User: The target is a GATA-type transcription activator N-terminal domain-containing protein, and the starting design is a 70-residue minibinder.

Target sequence: MKRDIQNVPYGYEPPAEQRKGTLIFYDSFERTTDFELAVAAKTAADRRFTKFVLYPLHEETVRRMTREPVQSFYKREERLHEWKRDQGQSFITVENLEGKRKKYTPLDSALRHITDVYPSPYFLYVTPEMANQFAAFSSFEEWIVKLRLILSAAPANIHPRLEKFRHRWDVVGEE

Starting design: GRSAAEIRALFERMAAEARRLIEQKGGPKTQQGQYLNWFLIFLYDAEDDDSEAIARQAEEYFREVLRLIQ

Predicted complex (target, then binder):
């Protein structure tokens, strides 16, 4: 790959203390424990993100991705707000785009909203399963060159496109 | 190239076949079911794009998935 990007060479990572922007936890939050939320929030704080955004998916989005039933967006959003209040950290935000849309929200629409509202640079915090689902979206290759992923655990089964862009993601606790 | 209606019909046919194959392979949590489910995610994300380019990309992807799940 030739270096097409003028200000940051491909494969270059700036020092962590220069990294300011938004970490977005993109998930259903149906089975996400308080411990897992705390780990993600700590990752955001340790890496000095300006914003940590919890992005709950509408049930129609979840159904298309995992085909598993989940509680209503409203109930999952309420739980996240309760957790956020218990943390007392002002940099944490619960995003409600999919609650307002009340329907399936494609990745492209979600990321356009995120890049409109929150400060760059953008990192998505995702489970390994969600990372593979990201890699499956038709718009994935357009977006992965503009943002990074942090996986909450090492993936066991890797989508070929996720593997192709291995340099654009890391696993929490690894570099 | 194909019309928007033809491309939507193609996507519906491929999605229906992928869903049928997921059931045949034992569900979306099997390895073969996961490949098929990832293909379904691609189709759902592309459903508002009716270009010939996306249609060809979807067809090529489905052929690869079918090869991998043999």
């Amino acid at each position: 790959m030739k270096r097409d990007i003028q200000n940051v060479p491909y494969g270059y990572e700036p020092p962590a203390e220069q990294r300011k922007g938004t970490l977005i936890f993109y998930d259903s939050f149906e089975r996400t424990t308080d411990f897992e939320l705390a780990v993600a929030a700590k990752t955001a704080a340790d890496r000095r993100f300006t914003k940590f955004v919890l992005y709950p998916l509408h049930e129609e989005t979840v159904r298309r991705m995992t085909r598993e039933p989940v509680q209503s967006f409203y109930k999952r959003e309420e739980r996240l707000h309760e957790w956020k209040r218990d943390q007392g950290q002002s940099f944490i935000t619960v995003e409600n785009l999919e609650g307002k849309r009340k329907k399936y929200t494609p990745l492209d629409s979600a990321l356009r909203h995120i890049t409109d509202v929150y400060p760059s640079p953008y990192f998505l915090y995702v489970t390994p399963e969600m990372a593979n689902q990201f890699a499956a979206f038709s718009s994935f290759e357009e977006w992965i060159v503009k943002l990074r992923l942090i996986l909450s655990a090492a993936p066991a089964n890797i989508h070929p496109r996720l593997e192709k862009f291995r340099h654009r993601w890391d696993v929490v606790g690894e570099e | 190239g194909r019309s928007a209606a033809e491309i939507r019909a193609l996507f519906e046919r491929m999605a229906a076949e992928a869903r049928r194959l997921i059931e045949q392979k034992g569900g979306p949590k099997t390895q073969q079911g996961q490949y098929l489910n990832w293909f379904l995610i691609f189709l759902y994300d592309a459903e508002d794009d009716d270009s010939e380019a996306i249609a060809r990309q979807a067809e090529e992807y489905f052929r690869e998935v079918l090869r991998l799940i043999q």

How does the design sit on the target?

Reply: Mostly through its second helix. Every structure and effect described here comes from computational prediction and assessment of the interface, not from measurement.

The binder's Ile41 rests against target Met65, Gln133, Ala136 and Phe137, and its Trp38 against Asn132, Ala136 and His159. Binder Asp45 hydrogen bonds to target loops at Leu107, Ser138 and Ser139, while binder Phe42 and Tyr44 lie against target Ser138 and Arg64, respectively.

Salt bridges join binder Lys29 to target Glu68 and binder Glu47 to target Arg64. The binder's Gln34, Asn37 and Tyr61 hydrogen bond to the target's Asn157, Met65 backbone and His159, in that order, and its Pro28 touches target Arg67.

User: What does changing the binder's Asp45 to His do?

Reply: The variant is predicted to bind more weakly than the starting design. Aspartate hydrogen bonds to the backbone of target Leu107, Ser138 and Ser139 and to both serine side chains. Histidine yields no reliable pose, but its ring probably cannot stand in for a carboxylate that accepts several bonds at once.

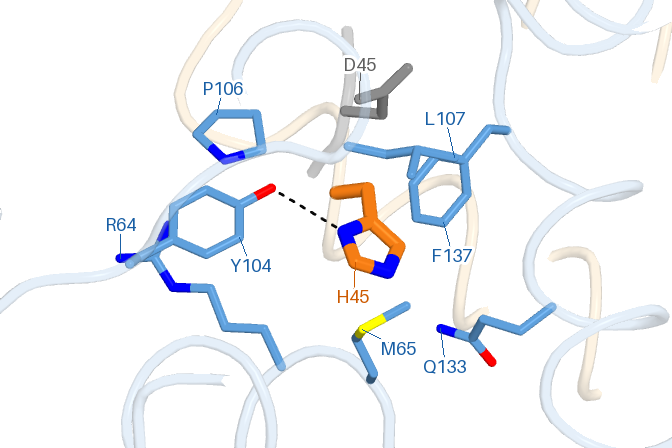
Binder Asp45 to His, with the old side chain gray, the new one orange and target residues, including Tyr104, Leu107 and Phe137, blue. The close-ups each come from a single predicted structure, whose polar contacts are dashed; the text follows the consensus of the predictions, so the two can differ.

User: What about Tyr44 to Arg, next door?

Reply: Predicted binding is weaker. The tyrosine lies against target Arg64, and its backbone hydrogen bonds to target Tyr104. The arginine variant cannot be placed with confidence, though setting one positive charge beside another may be unfavorable.

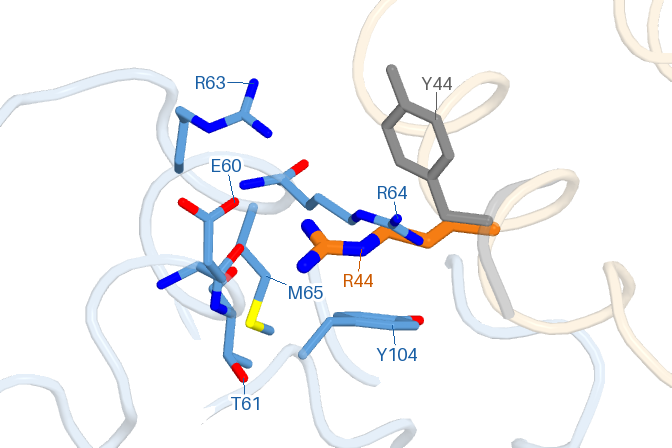
Binder Tyr44 to Arg, overlaid on the earlier design's pose, near target Arg63, Arg64 and Tyr104.

User: How does Asp45 to Leu fare?

Reply: It is expected to bind more weakly. Leucine is branched like aspartate, but its side chain cannot make the hydrogen bonds to the target's loops. Its placement is uncertain; the likely cost is leaving those polar groups without a partner.

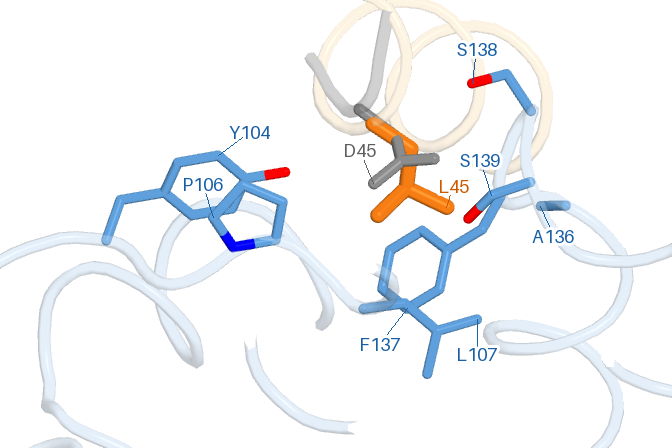
Binder Asp45 to Leu, overlaid on the earlier design's pose, with target Leu107, Ser138 and Ser139.

User: And Ile54 to Tyr, in the binder's third helix?

Reply: This replacement weakens predicted binding. Isoleucine only grazes target Ser138, and no dependable pose emerges for tyrosine, so the contacts do not explain the result.

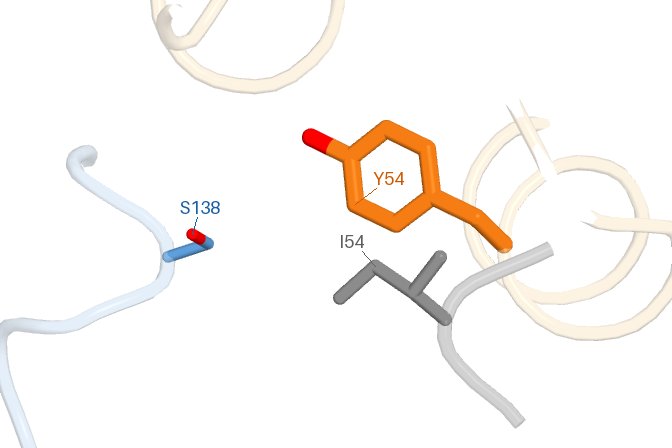
Binder Ile54 to Tyr, with target Ser138.

User: What happens with Glu47 to Tyr in the second helix?

Reply: The design is predicted to bind more weakly, so the starting design remains the running best. Glutamate forms a salt bridge with target Arg64, which neutral tyrosine cannot do. Losing that charge pair is a plausible cause, although the new contacts are unresolved.

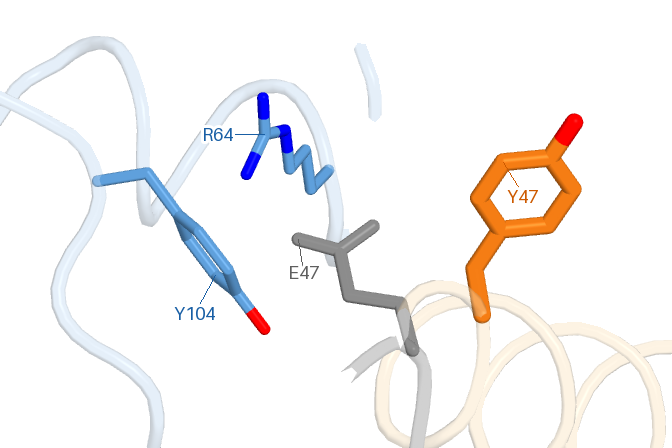
Binder Glu47 to Tyr, with target Arg64 and Tyr104.

User: What about Arg19 to Glu in the first helix?

Reply: This variant is predicted to bind more tightly and becomes the running best. The original arginine only brushes target Arg67, a like charge, whereas glutamate forms a salt bridge with it. Binder Ile22 and Asn37 also gain contact with Arg67, suggesting that the charge reversal helps settle this target loop residue against the binder.

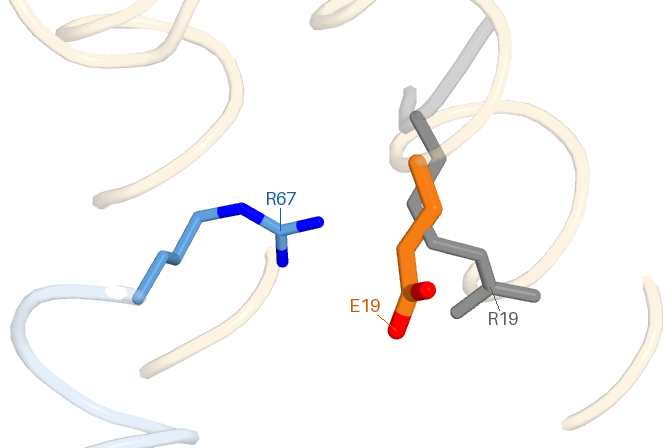
Binder Arg19 to Glu, with target Arg67.

User: With Glu19 carried forward, what does Asn37 to Arg do?

Reply: It is modelled as binding more weakly than the running best. From the second helix, asparagine hydrogen bonds to the backbone of target Met65 and touches target Arg67. Arginine's position is unclear, but it may be too long to keep that bond, and it could repel Arg67.

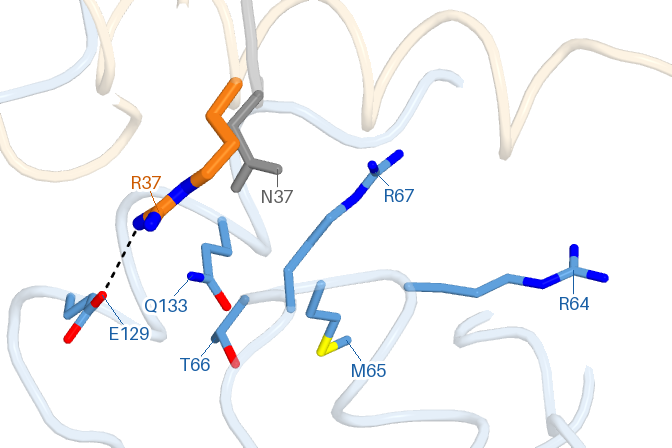
Binder Asn37 to Arg, with target residues including Met65, Arg67 and Gln133.

User: How about Ile41 to Val, one turn along?

Reply: Weaker binding is predicted. Isoleucine sits among target Met65, Gln133, Ala136 and Phe137, a largely nonpolar patch. Valine is one carbon smaller and may fill it less well, though there is no trustworthy pose to confirm that.

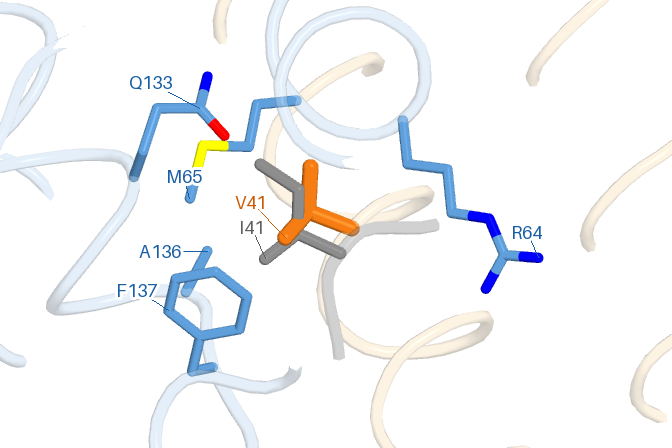
Binder Ile41 to Val, with target Met65, Gln133, Ala136 and Phe137.

User: And Ile22 to Val, in the first helix?

Reply: This design is predicted to bind more tightly, so Val22 joins Glu19 in the running best. Both isoleucine and valine rest against target Arg67. The smaller side chain is enough to keep that contact, but the contacts do not reveal why it does better.

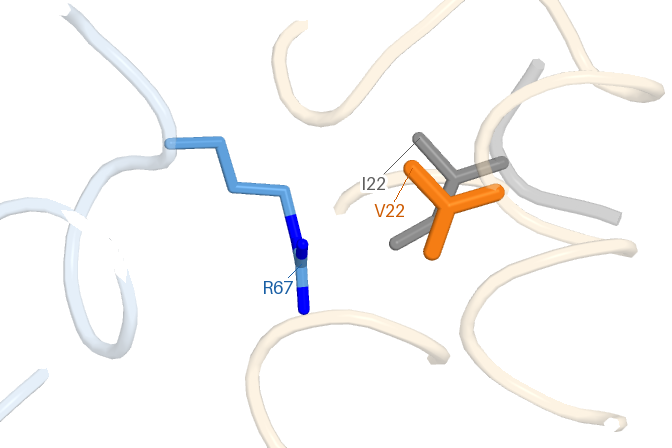
Binder Ile22 to Val, with target Arg67.

User: What comes of Tyr44 to Trp?

Reply: The variant is predicted to bind far more weakly. In the running best, tyrosine lies against both target Arg64 and Tyr104, with its backbone hydrogen bonded to the latter. Tryptophan gives no reliable arrangement; its larger double ring may not fit that space.

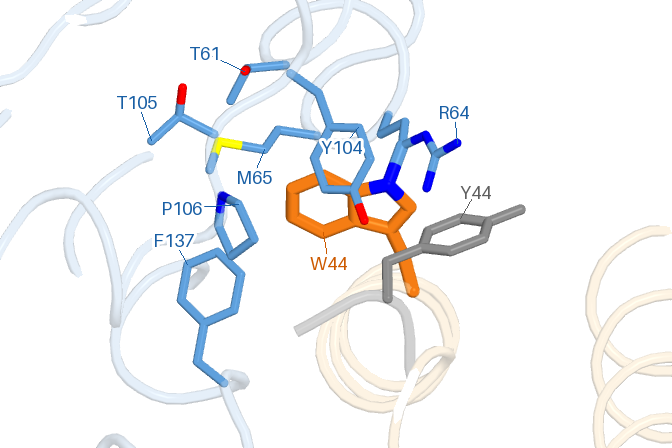
Binder Tyr44 to Trp, with target residues including Arg64, Met65 and Tyr104.

User: What about Phe42 to Asp, also in the second helix?

Reply: Predicted binding falls sharply. Phenylalanine leans on target Ser138, and its backbone hydrogen bonds to that of target Ala136. Aspartate could in principle keep a backbone bond, so the lost ring or the added charge is the likelier cause, though the variant's pose is uncertain.

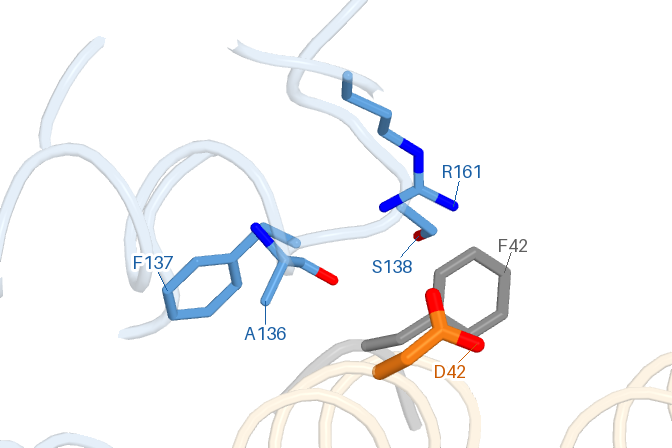
Binder Phe42 to Asp, with target Ala136, Phe137, Ser138 and Arg161.

User: How does Ile41 to Leu compare with the running best?

Reply: It is expected to bind much more weakly, and it cannot be confidently positioned. Leucine matches isoleucine in size but branches farther from the backbone. Together with the valine trial, this suggests that the patch around target Met65 and Phe137 selects for shape as well as nonpolar character.

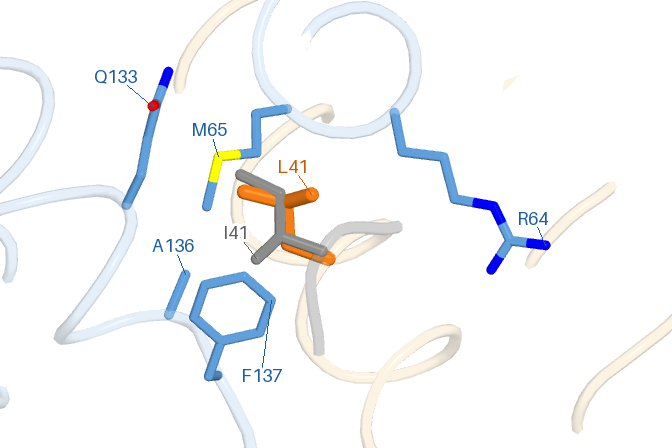
Binder Ile41 to Leu, with target Met65, Gln133, Ala136 and Phe137.

User: What does Asp45 to Glu do?

Reply: This design is predicted to bind far more tightly and becomes the running best. Glutamate keeps the hydrogen bonds to target Leu107, Ser138 and Ser139 and the contact with Phe137. It adds a bond to the backbone of target Asp108 and contact with Pro106, while its own backbone no longer bonds to target Tyr104.

The extra methylene probably lets the carboxylate reach the target's loops more fully. Backbone amides and serine hydroxyls are good donors for a negative group, which would also explain why histidine and leucine fare poorly here.

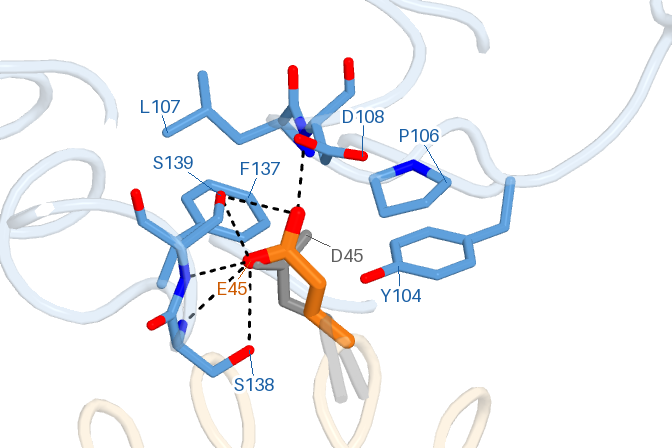
Binder Asp45 to Glu, with target residues including Pro106, Leu107, Asp108, Ser138 and Ser139.

User: With Glu45 now in place, how does Tyr44 to Trp fare?

Reply: Once more, the prediction is much weaker binding. Tyrosine still lies against target Arg64 and Tyr104, now without its backbone hydrogen bond, and tryptophan again has no dependable placement. The repeat suggests that the larger ring is a poor fit whichever acid sits beside it.

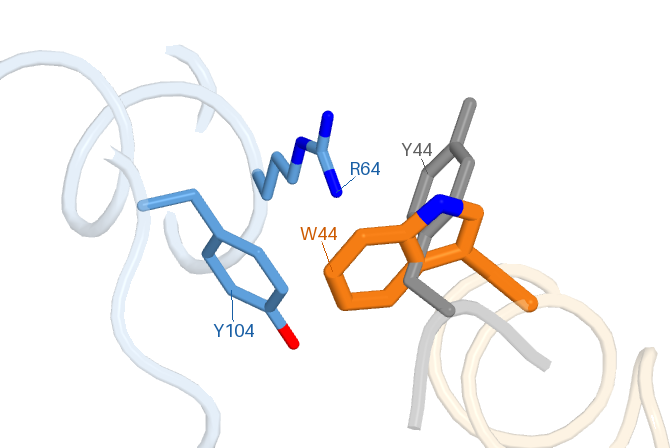
Binder Tyr44 to Trp, with target Arg64 and Tyr104.

User: And Ala46 to Ser, on the same helix?

Reply: It is modelled as binding far more weakly. Alanine hydrogen bonds to target Ser138 through its backbone, which serine could also do. With the variant's pose unresolved, the contacts do not account for so large a loss.

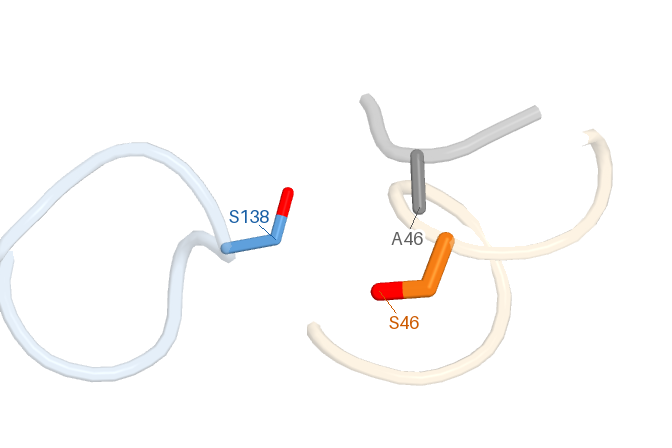
Binder Ala46 to Ser, with target Ser138.

User: What about Tyr61 to Phe in the third helix?

Reply: Much weaker binding is predicted, with no reliable pose. The replacement removes only a hydroxyl. Tyrosine hydrogen bonds to target His159 in the starting design but hardly reaches it in the running best, so the hydroxyl may matter in a way these contacts do not show.

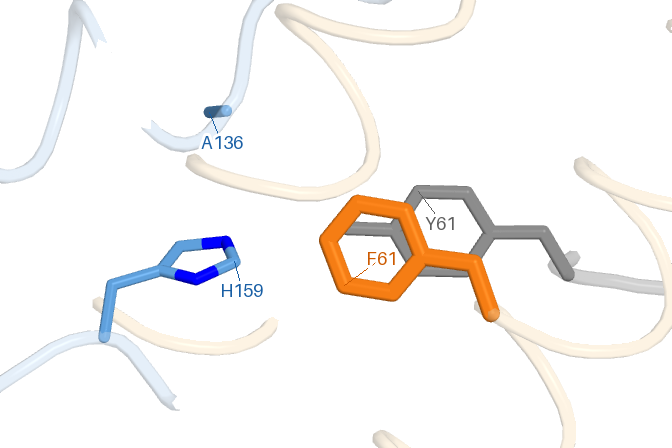
Binder Tyr61 to Phe, with target Ala136 and His159.

User: What happens with Lys29 to Phe, in the loop before the second helix?

Reply: The variant is expected to bind far more weakly. Lysine forms a salt bridge with target Glu68, and phenylalanine offers that acid no charged partner. This is a reasonable explanation, although where the ring ends up is uncertain.

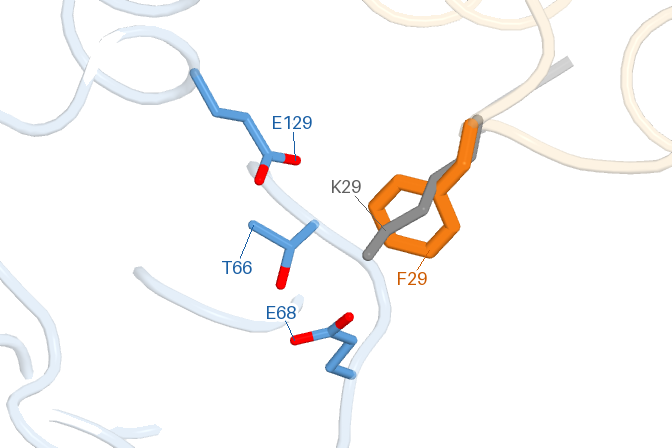
Binder Lys29 to Phe, with target Thr66, Glu68 and Glu129.

User: And Phe42 to Gln?

Reply: Predicted binding is much weaker. Phenylalanine still rests on target Ser138 and shares a backbone hydrogen bond with target Ala136, while glutamine cannot be placed reliably. Since neutral glutamine and charged aspartate both do badly, losing the nonpolar ring seems a better explanation than charge alone.

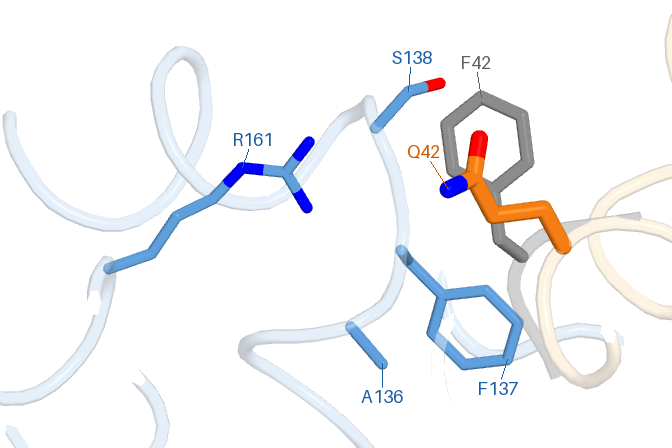
Binder Phe42 to Gln, with target Ala136, Phe137, Ser138 and Arg161.

User: Which design is best overall?

Reply: The one combining Arg19 to Glu, Ile22 to Val and Asp45 to Glu. It is predicted to bind far more tightly than the starting design, and its interface is modelled with confidence.

Final design: GRSAAEIRALFERMAAEAERLVEQKGGPKTQQGQYLNWFLIFLYEAEDDDSEAIARQAEEYFREVLRLIQ

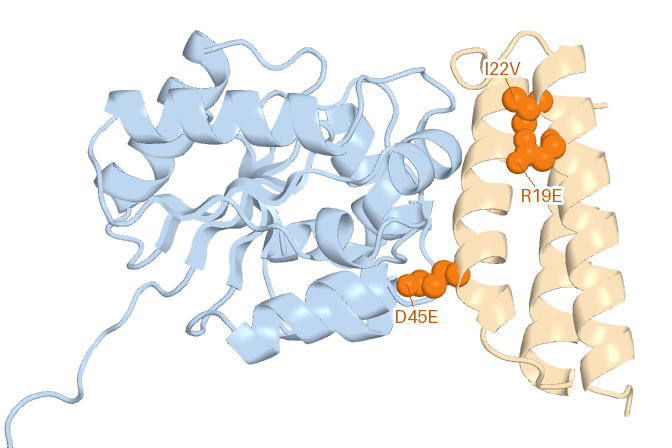
The whole final complex, with the target pale blue, the binder pale orange and side chains that differ from the start as orange spheres.

User: What does this target want from a binder?

Reply: The predictions favor a helix that presents a carboxylate beside closely fitted nonpolar side chains. Glutamate is preferred at binder position 45, where it reaches target Leu107, Asp108, Ser138 and Ser139. Around it, the binder does best with isoleucine at 41, phenylalanine at 42, tyrosine at 44, alanine at 46 and asparagine at 37. Binder Pro28, Gln34 and Trp38 also make contacts, but no trial tests them.

Toward the edges, the predictions favor complementary charges: binder Glu19 for target Arg67, with Val22 nearby, and binder Lys29 for target Glu68. They also favor keeping binder Glu47, Ile54 and Tyr61, although none is a main contact in the final design.

They argue against removing the acid at binder position 45, putting arginine near target Arg64 or Arg67, and replacing the ring at binder position 42 with a polar side chain. Even conservative binder replacements, such as leucine at 41, tryptophan at 44, serine at 46 or phenylalanine at 61, are predicted to weaken binding greatly.